The target is a DUF6933 domain-containing protein from unclassified Candidatus Omnitrophota.

Target sequence, possibly a single domain: MLLRCTKKLLKELGLANSHLVDDIADESTLGEWYANLFFVQHQKCIIFTNARTLFTFISFHVSRAEIRSNLDKLFRRELGRILLEEDFDGALIQRLVNECSRLQFARTKDRSILGIMVDHVKNIKWTVMRYGGLVEASYSRIIKQLNRTPFLTQEFTYSIEELRRVLGIRFSTSSHPPSFITQLRTF

Starting minibinder: AERVFRRVLRREGLSEEQVDEVTRRALELKRSGRIDFDALYELLWEAMGKRPPDLRVLGLVNIVEKM

Backbone model:
């Protein structure tokens, strides 16, 4: 799986330009992801955004050791966690997570994706300021809300909806959907 | 930017009359320098009849500021 990292994250990884790839086929179901390093209340965090769907998740409170030595395990664990919280099928989760068994690193290219990631970080920081902090119990709630945030530059309404569409999972808020599908939305 | 704002309101189940009214009031808030999270939150809560999620409101504030 291709991970397009910002300059700040590449520096934290300790990767030289010779270790970066440019033109590889990404055969994973969701395709490539973008990643950036940011800080909240002196805690190091990583934002991951899928380029195709703009589906986003956060790894809160990460160490340099986790970044340098275990970023692939961190990515798979956090992706699996948020997909479970979004009530995806366990067999589908296992398939998607297994496609991320090896990361290949590249530079970022799409400025509109980076702009969305910057806006997500601003929204996280706003949430911290409004509620006086960030607690582990709220991590999945924050990530769910990020994926239900409208952006000017998107052709689809919400990133979670685009993720479900790409995976062949259909839902709607304007009809009488099955109860378990409606529980996947936050209002 | 207004097109995206209206699309989100329709997605939330508002009628075209409600979409027009909410859009008008949001533009008035922007024009008077009173557009912020709390102002738009109250406007959307009134129109939808239920509390909107915080980050949806925040995203819509950013869109209104571009309108």
């Amino acid at each position: 799986m291709l991970l397009r990292c910002t300059k700040k994250l590449l520096k934290e990884l300790g990767l030289a330009n010779s270790h970066l790839v440019d033109d590889i086929a990404d055969e994973s179901t969701l395709g490539e992801w973008y990643a950036n390093l940011f800080f909240v209340q002196h805690q190091k965090c990583i934002i991951f955004t899928n380029a195709r769907t703009l589906f986003t998740f956060i790894s809160f409170h990460v160490s340099r050791a986790e970044i340098r030595s275990n970023l692939d395990k961190l990515f798979r664990r956090e992706l699996g966690r948020i997909l479970l919280e979004e009530d995806f099928d366990g067999a589908l989760i296992q398939r998607l997570v297994n496609e991320c068994s090896r990361l290949q690193f590249a530079r970022t290219k799409d400025r509109s994706i980076l702009g969305i990631m910057v806006d997500h970080v601003k929204n996280i920081k706003w949430t911290v300021m409004r509620y006086g902090g960030l607690v582990e119990a709220s991590y999945s709630r924050i990530i769910k809300q990020l994926n239900r945030t409208p952006f000017l530059t998107q052709e689809f309404t919400y990133s979670i909806e685009e993720l479900r569409r790409v995976l062949g999972i259909r839902f709607s808020t304007s009809s009488h959907p099955p109860s378990f599908i409606t529980q996947l939305r936050t209002f | 930017a207004e097109r995206v704002f209206r699309r989100v309101l329709r997605r939330e189940g508002l009628s075209e009359e409600q979409v027009d009214e909410v859009t008008r009031r949001a533009l008035e808030l922007k024009r008077s320098g009173r557009i912020d999270f709390d102002a738009l939150y109250e406007l959307l809560w009134e129109a939808m009849g239920k509390r909107p999620p915080d980050l949806r409101v925040l995203g819509l504030v950013n869109i209104v500021e571009k309108m």

All structures and outcomes here are computed predictions, and none has been checked by experiment.

Trial 1 is Arg7Lys, in the binder's first helix, where the arginine hydrogen-bonds to the backbone of target Gln154 and Glu155. Predicted binding decreases, so the starting design remains the baseline. The binder shifts, and the lysine only grazes target Glu155, Phe156 and Thr157. The charge is unchanged, so the loss probably reflects arginine's longer reach and its ability to donate hydrogen bonds to several backbone carbonyls at once.

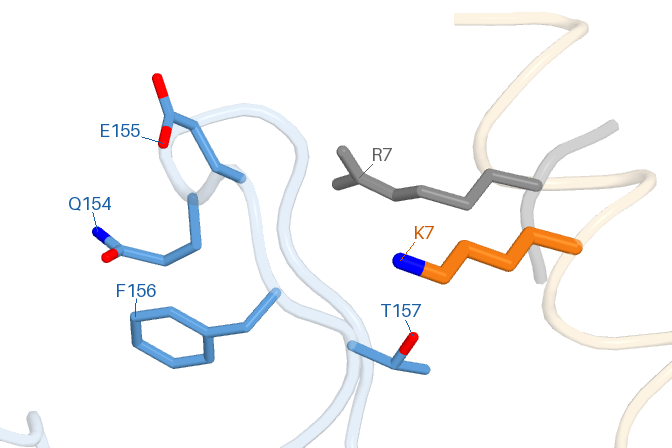
Arg7Lys, with the old side chain in gray, the new one in orange, and target Gln154, Glu155, Phe156 and Thr157 in blue. In every panel, a dashed line is a polar contact in that particular model; the discussion ignores those that don't recur across predictions.

Trial 2 is Leu55Lys + Arg56Ile + Leu58Glu + Gly59Met. In the binder loop before helix 4, Leu55 rests against target Asn123, Gln145 and Leu146, with a backbone hydrogen bond to Gln145, while Arg56 contacts and hydrogen-bonds to target Tyr158. In helix 4, Leu58 meets target Asn123 and Trp126, and Gly59 skims Thr149 and Pro150. In terms of predicted binding, this is a large step backward, and no reliable bound arrangement emerges. Putting charges in place of two interface leucines is a plausible cause.

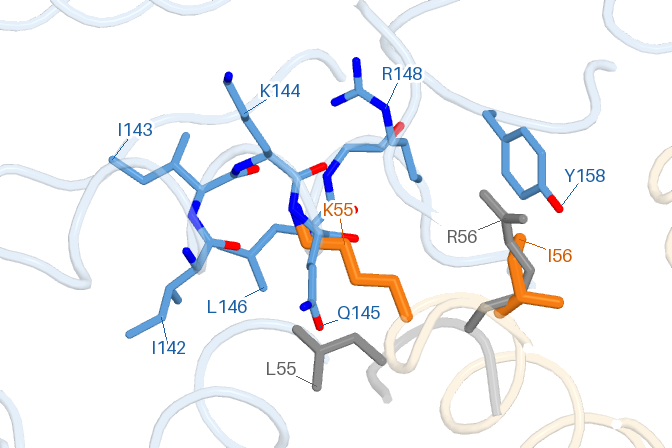
Leu55Lys and Arg56Ile, overlaid on the earlier pose, near target Gln145, Leu146, Arg148 and Tyr158.

Trial 3 is Val8Ala + Asp54Arg + Leu60Ala. Binder Val8 in helix 1 and Leu60 in helix 4 both sit against target Pro150, and Asp54 in the loop hydrogen-bonds to target Tyr131. This variant is expected to bind much worse than the baseline. Its placement is uncertain, but the two alanines would likely thin the nonpolar cover over the proline, and arginine cannot accept a hydrogen bond as aspartate does.

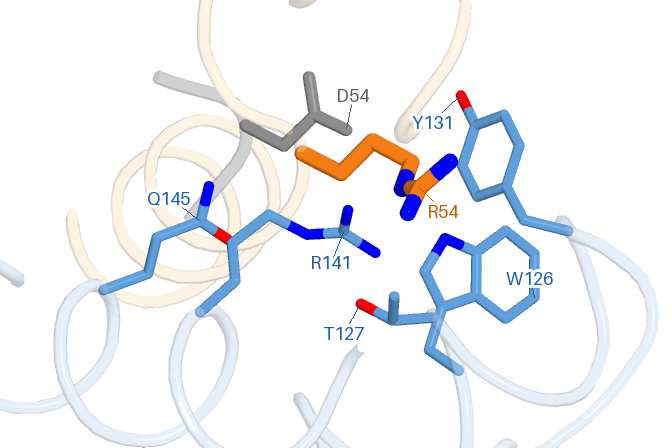
Asp54Arg with target Trp126, Tyr131, Arg141 and Gln145.

Trial 4 is Val4Ser + Arg11Lys + Gly59Asn. In helix 1, Val4 touches target Leu152, while Arg11 lies against target Thr157 and forms a salt bridge with Glu161. Gly59 sits at the edge of target Thr149 and Pro150. The modelled association is far weaker than in the baseline, with no dependable pose. Serine may be too small and polar for the leucine, or asparagine too bulky for the glycine site, but the effects cannot be separated.

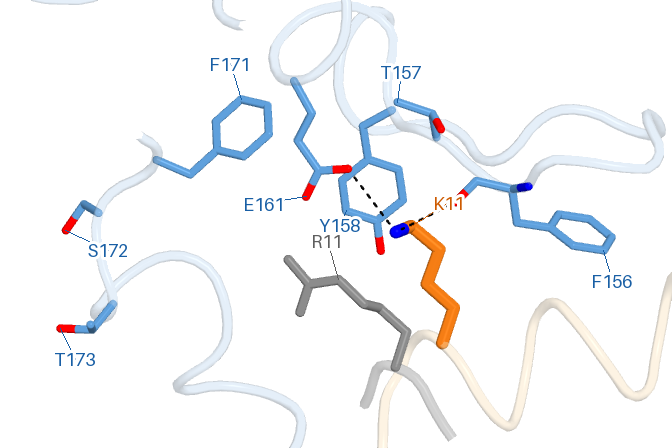
Arg11Lys beside target Phe156, Thr157, Tyr158 and Glu161.

Trial 5 is Arg7Gln + Arg56Lys + Leu58Val + Leu60Ala. The original arginines hydrogen-bond to the target backbone and Tyr158 respectively, and the leucines cover target Asn123, Trp126 and Pro150. The prediction is a regression from the baseline. In a shifted pose, Gln7 leans on target Phe156, Lys56 on Arg148 and Val58 on Trp126, while Ala60 hardly reaches Pro150. Binder Asp54 and Leu55 also lose their hydrogen bonds. New contacts from binder Arg11 and Tyr41 apparently do not make up for this.

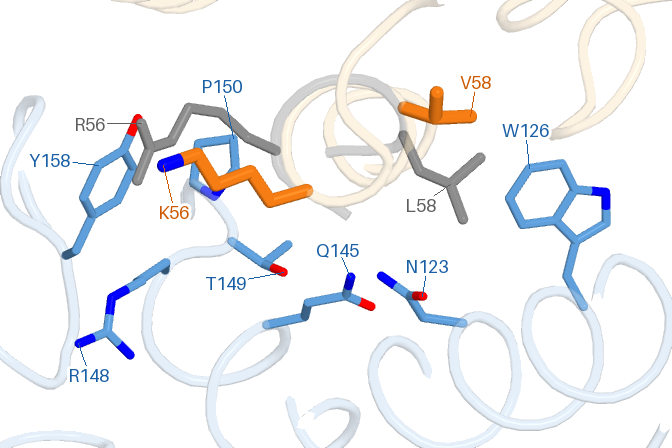
Arg56Lys and Leu58Val with target Asn123, Trp126, Arg148 and Tyr158.

Trial 6 is Arg56Ile + Leu60Lys + Ile63Leu. Arg56 holds target Tyr158, and Leu60 and Ile63 in helix 4 both press against target Pro150. Set against the baseline, its computed binding is far inferior, and the binder cannot be placed with confidence. Isoleucine gives up side-chain hydrogen bonding at 56, and a charged lysine probably makes a poor partner for the nonpolar proline ring.

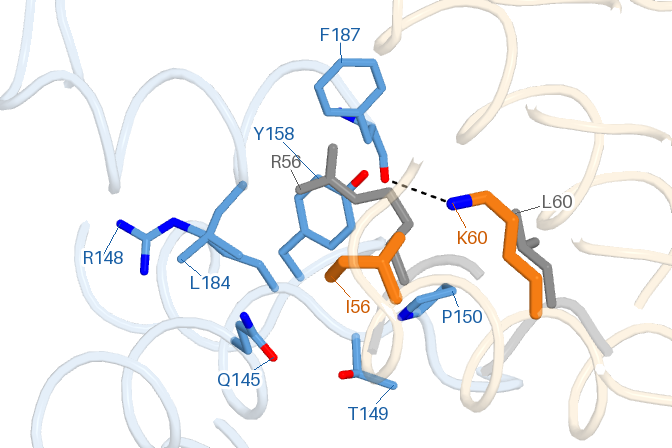
Arg56Ile and Leu60Lys near target Arg148, Thr149, Pro150 and Tyr158.

Trial 7 is Lys50Asp, a charge reversal at a binder loop position with no lasting target contact. Predicted binding goes down. The aspartate makes no stable contact either, but the binder moves. Its first helix gains contacts with target Phe156, Tyr158 and Phe180, while its Leu55 loses target Leu146 and the hydrogen bond to Gln145. The effect seems indirect, perhaps acting through loop shape or overall charge.

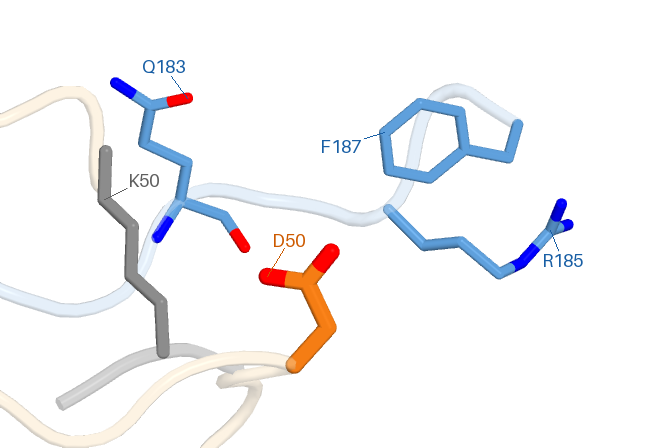
Lys50Asp, with the old binder overlaid on the new pose, and target Gln183, Arg185 and Phe187.

Trial 8 is Glu12Arg + Phe37Tyr + Lys66Trp. Glu12 in helix 1 hydrogen-bonds to target Tyr158, Phe37 in helix 3 lies against target Trp126 and Arg130, and Lys66 in helix 4 touches target Leu152. For predicted binding, this is a major step back from the baseline. There is no trustworthy pose to inspect, though losing an acceptor for the target tyrosine's hydroxyl or crowding Leu152 with tryptophan could each contribute.

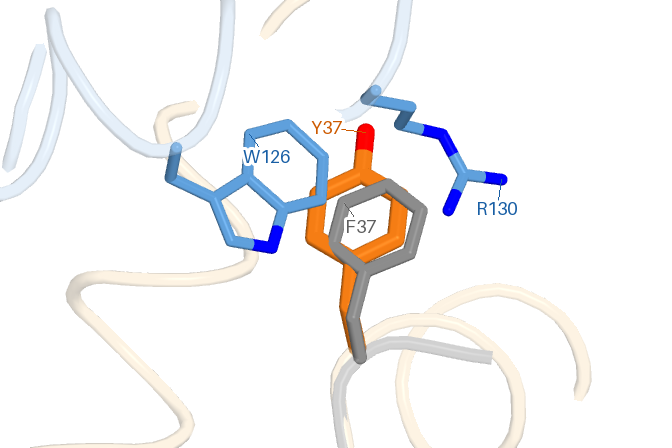
Phe37Tyr, overlaid on the earlier pose, beside target Trp126 and Arg130.

Trial 9 is Pro53Arg + Leu55Val + Arg56Gln + Ile63Phe. Pro53 in the loop has no regular partner, Leu55 contacts target Asn123, Gln145 and Leu146, Arg56 holds target Tyr158, and Ile63 meets target Pro150. The variant is predicted to bind far worse, without a well-defined complex. Three changes close together may reshape the loop, and phenylalanine may fit poorly against the target proline.

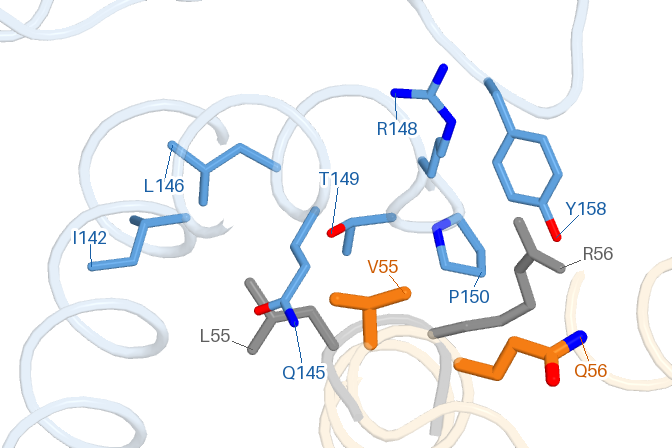
Leu55Val and Arg56Gln with target Gln145, Leu146, Arg148 and Tyr158.

Trial 10 is Leu55Lys alone, replacing the leucine that nestles among target Asn123, Gln145 and Leu146. The computed interaction is much weaker than in the baseline, and no convincing pose is found. The site appears to need a nonpolar side chain, since a lysine pays heavily for shedding water. This mutation could by itself account for the result of trial 2.

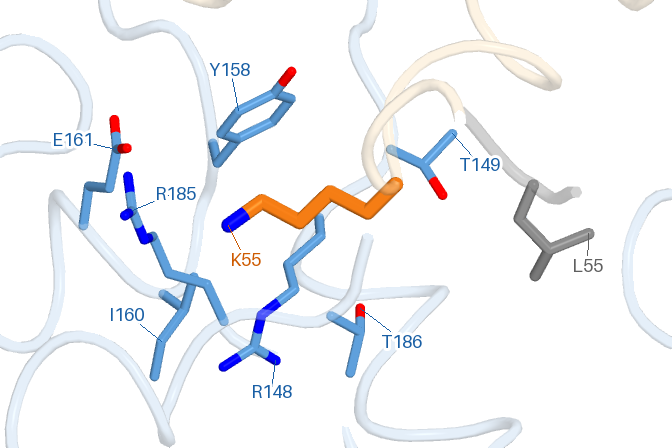
Leu55Lys, overlaid on the earlier pose, with target Arg148, Thr149, Tyr158 and Glu161.

Trial 11 is Phe37Tyr alone, adding a hydroxyl to the ring that contacts target Trp126 and Arg130. The prediction is an improvement, and this becomes the baseline. Tyr37 itself keeps no consistent contact. Instead, binder Tyr41 settles against target Trp126 and Tyr131, and Arg11 against target Tyr158, while Asp54 and Arg56 let go of Tyr131 and Tyr158. The gain may come from that rearrangement. The loss in trial 8 evidently depends on the accompanying mutations.

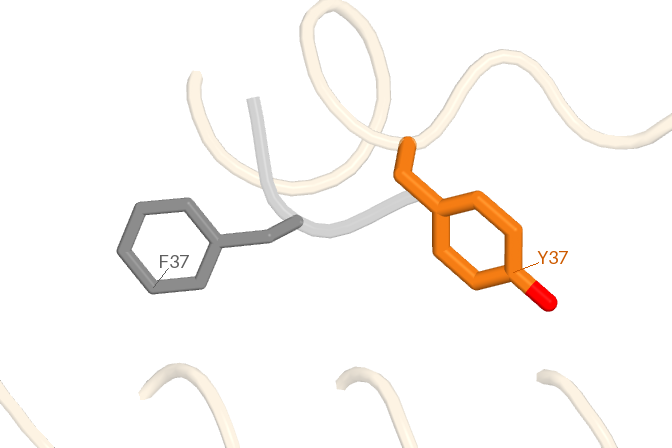
Phe37Tyr, with the old binder overlaid on the new pose and no target residue near enough to draw.

Trial 12 is Arg11Leu + Pro53Gln + Gly59Leu. Arg11 now contacts target Tyr158 and pairs with Glu161. Pro53 rests on target Thr127 and Tyr131 and makes a backbone hydrogen bond to Arg141, while Gly59 brushes target Asn123, Thr149 and Pro150. Compared with the baseline, predicted binding is greatly inferior, and the pose is unresolved. Leucine may be too large at 59 or too greasy beside target Glu161, and removing the proline may loosen the loop.

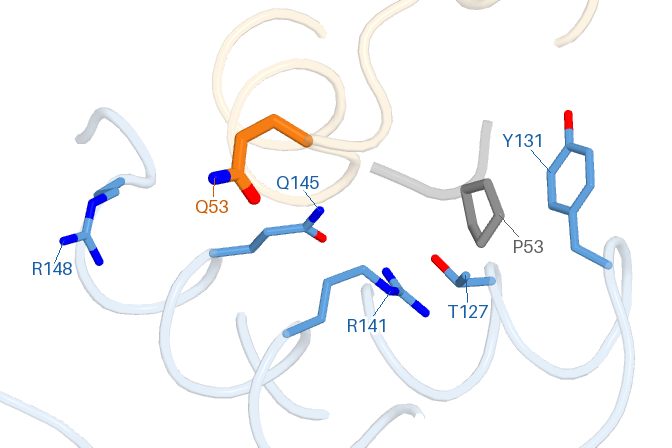
Pro53Gln, overlaid on the earlier pose, near target Thr127, Tyr131 and Arg141.

Trial 13 is Arg7Lys + Tyr41Phe + Pro53Glu + Ile63Ala. In the baseline, Arg7 touches target Phe156, Tyr41 in helix 3 covers target Trp126 and Tyr131, Pro53 sits on target Thr127 and Tyr131, and Ile63 spans target Pro150 and Leu152. Predicted binding drops sharply. Glu53 gains a salt bridge to target Arg141, and Phe41 meets target Trp126 and Arg130, but Lys7 makes only glancing contact and Ala63 keeps only Leu152. The new salt bridge seems unable to offset the lost packing.

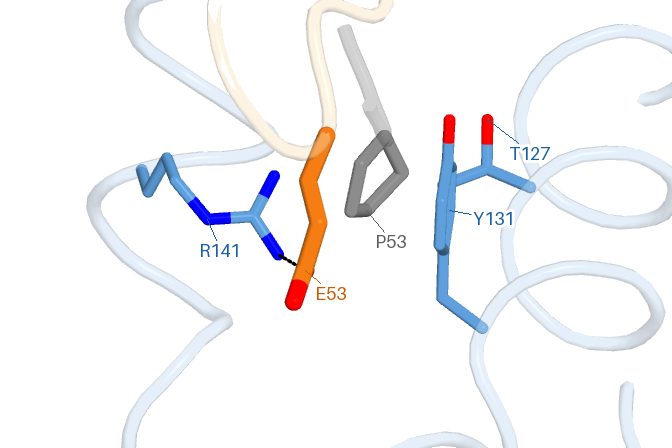
Pro53Glu with target Thr127, Tyr131 and Arg141.

Trial 14 is Ile35Leu + Tyr37Phe + Tyr41Phe + Glu42Arg, in and just before helix 3. Of the old residues, only Tyr41 consistently touches the target, at Trp126 and Tyr131. In terms of modelled binding, this is a step backward. Phe37 returns to target Trp126 and Arg130, the other three make no lasting contact, and binder Pro52 and Pro53 leave target Tyr131 as Arg51 and Asp54 hydrogen-bond to it. Undoing the trial 11 mutation may explain part of the loss.

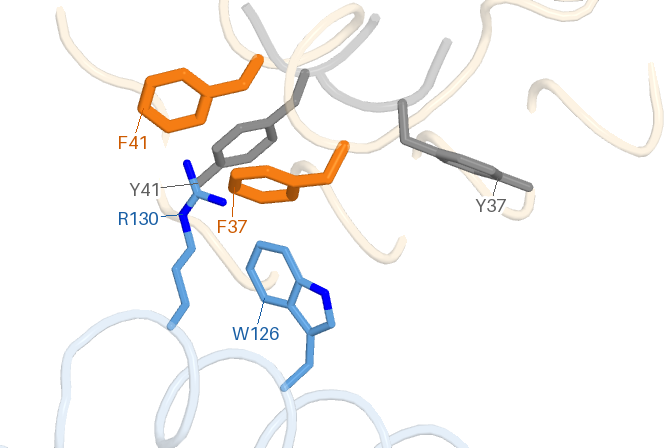
Tyr37Phe and Tyr41Phe, with the old binder overlaid on the new pose, by target Trp126 and Arg130.

Trial 15 is Arg11Lys + Asp38Asn + Ile63Phe. Arg11 contacts target Tyr158 and pairs with Glu161, Asp38 in helix 3 forms a salt bridge with target Arg130, and Ile63 covers target Pro150 and Leu152. This variant is expected to bind much worse, and its position on the target is unclear. Neutralizing the aspartate would remove its salt bridge, and Ile63Phe, shared with trial 9, is another suspect.

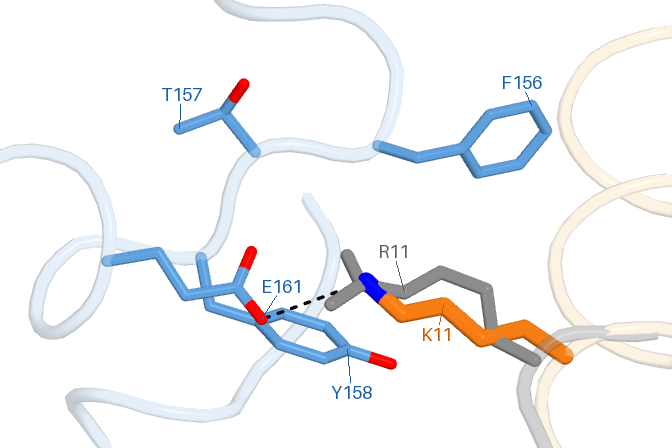
Arg11Lys near target Phe156, Thr157, Tyr158 and Glu161.

Trial 16 is Arg11His + Trp45Arg + Arg56Asn. Arg11 engages target Tyr158 and Glu161, Trp45 in helix 3 has no regular target partner, and Arg56 lies along target Gln145 and Arg148. The predicted association is stronger, so all three mutations join the baseline.

The pose shifts, and Asn56 hydrogen-bonds to target Asn123 and Thr149 and pairs backbone to backbone with Arg148. His11 rests against target Thr157, Tyr158 and Glu161 without the salt bridge. Binder Arg7 gains hydrogen bonds to the backbone of target Gln154 and Phe156, while binder Ala1 and Tyr41 lose their packing. A short, neutral amide plausibly lets the loop sit closer than a positive charge beside target Arg148 does, though no variant isolates it.

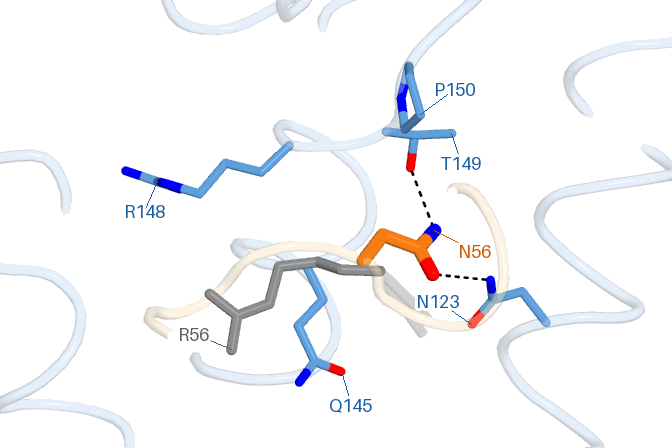
Arg56Asn among target Asn123, Gln145, Arg148, Thr149 and Pro150.

Trial 17 is Leu55Phe, at a loop leucine that now leans on target Tyr158. The computed result is a regression, and the baseline keeps its leucine. Phe55 touches the same tyrosine, while binder Asp54 loses contact with target Lys144. The larger ring may nudge the loop without picking up a new partner.

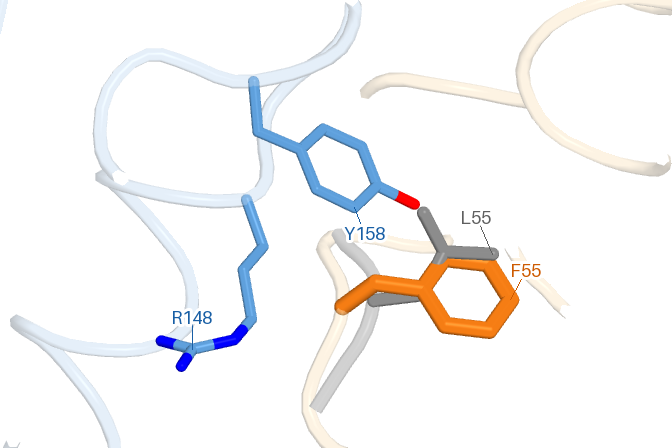
Leu55Phe beside target Arg148 and Tyr158.

Trial 18 is Met48Phe + Lys50Gly + Leu55Phe + Gly59Ala. Met48 in helix 3 and Lys50 in the loop lack stable target contacts, Leu55 meets target Tyr158, and Gly59 only skims target Asn123 and Pro150. Set against the baseline, its predicted binding is superior, and all four mutations are kept.

Ala59 now sits against target Pro150, while Phe55 contacts Tyr158 and binder Asp54 again loses Lys144. Since Leu55Phe alone is unfavorable, the gain needs at least one of its companions. Alanine may fill a small gap and steady helix 4, or the changes at 48 and 50 may help the loop accommodate the ring.

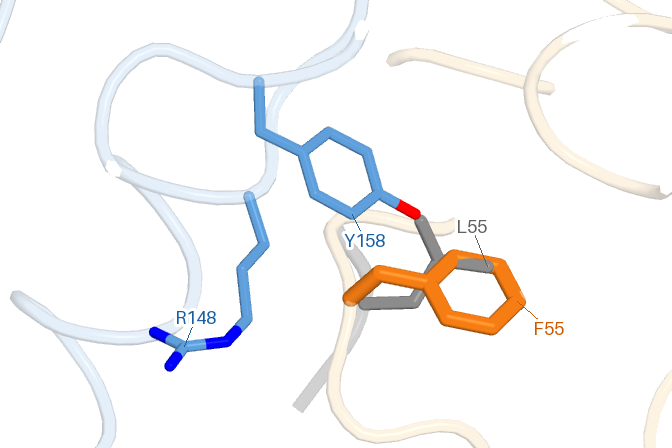
Leu55Phe in the combined variant, with target Arg148 and Tyr158.

The best design overall is the trial 18 variant, which is predicted to bind far better than the start and has a confidently modelled interface. It carries Arg11His + Phe37Tyr + Trp45Arg + Met48Phe + Lys50Gly + Leu55Phe + Arg56Asn + Gly59Ala.

Final sequence: AERVFRRVLRHEGLSEEQVDEVTRRALELKRSGRIDYDALYELLREAFGGRPPDFNVLALVNIVEKM

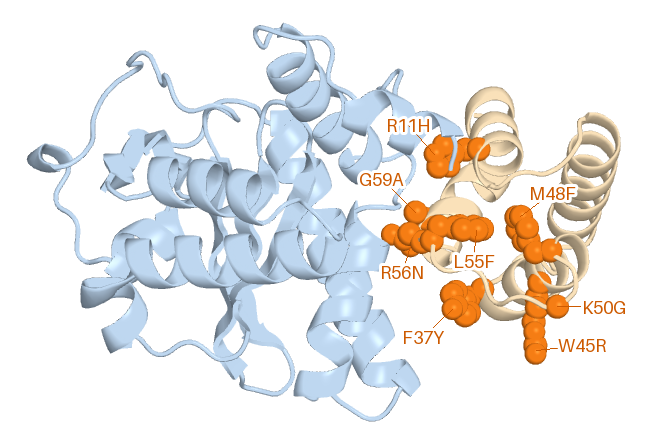
The final complex, with the target in pale blue, the binder in pale orange and the side chains that differ from the start as orange spheres.

For this target, the predictions favor an aliphatic patch over Pro150 and Leu152, supplied by binder Val4, Val8, Ala59, Leu60 and Ile63. Around it they favor well-placed polar groups: Arg7 for the target backbone from Gln154 to Phe156, Glu12 for Tyr158, Asp38 for Arg130, and Asn56 for Asn123, Arg148 and Thr149. Binder His11 and a nonpolar residue at 55 flank target Tyr158, while Leu58 and Tyr37, back in contact in the final model, cover target Trp126.

The clearest things to avoid, each tried alone, are lysine at binder position 7 or 55, aspartate at 50, and phenylalanine at 55 without supporting changes. Combined mutations give weaker evidence against shrinking or charging the nonpolar contacts, placing phenylalanine at 63, or going larger than alanine at 59. Because the modelled pose can move with a single substitution, each of these preferences is worth rechecking whenever the baseline changes.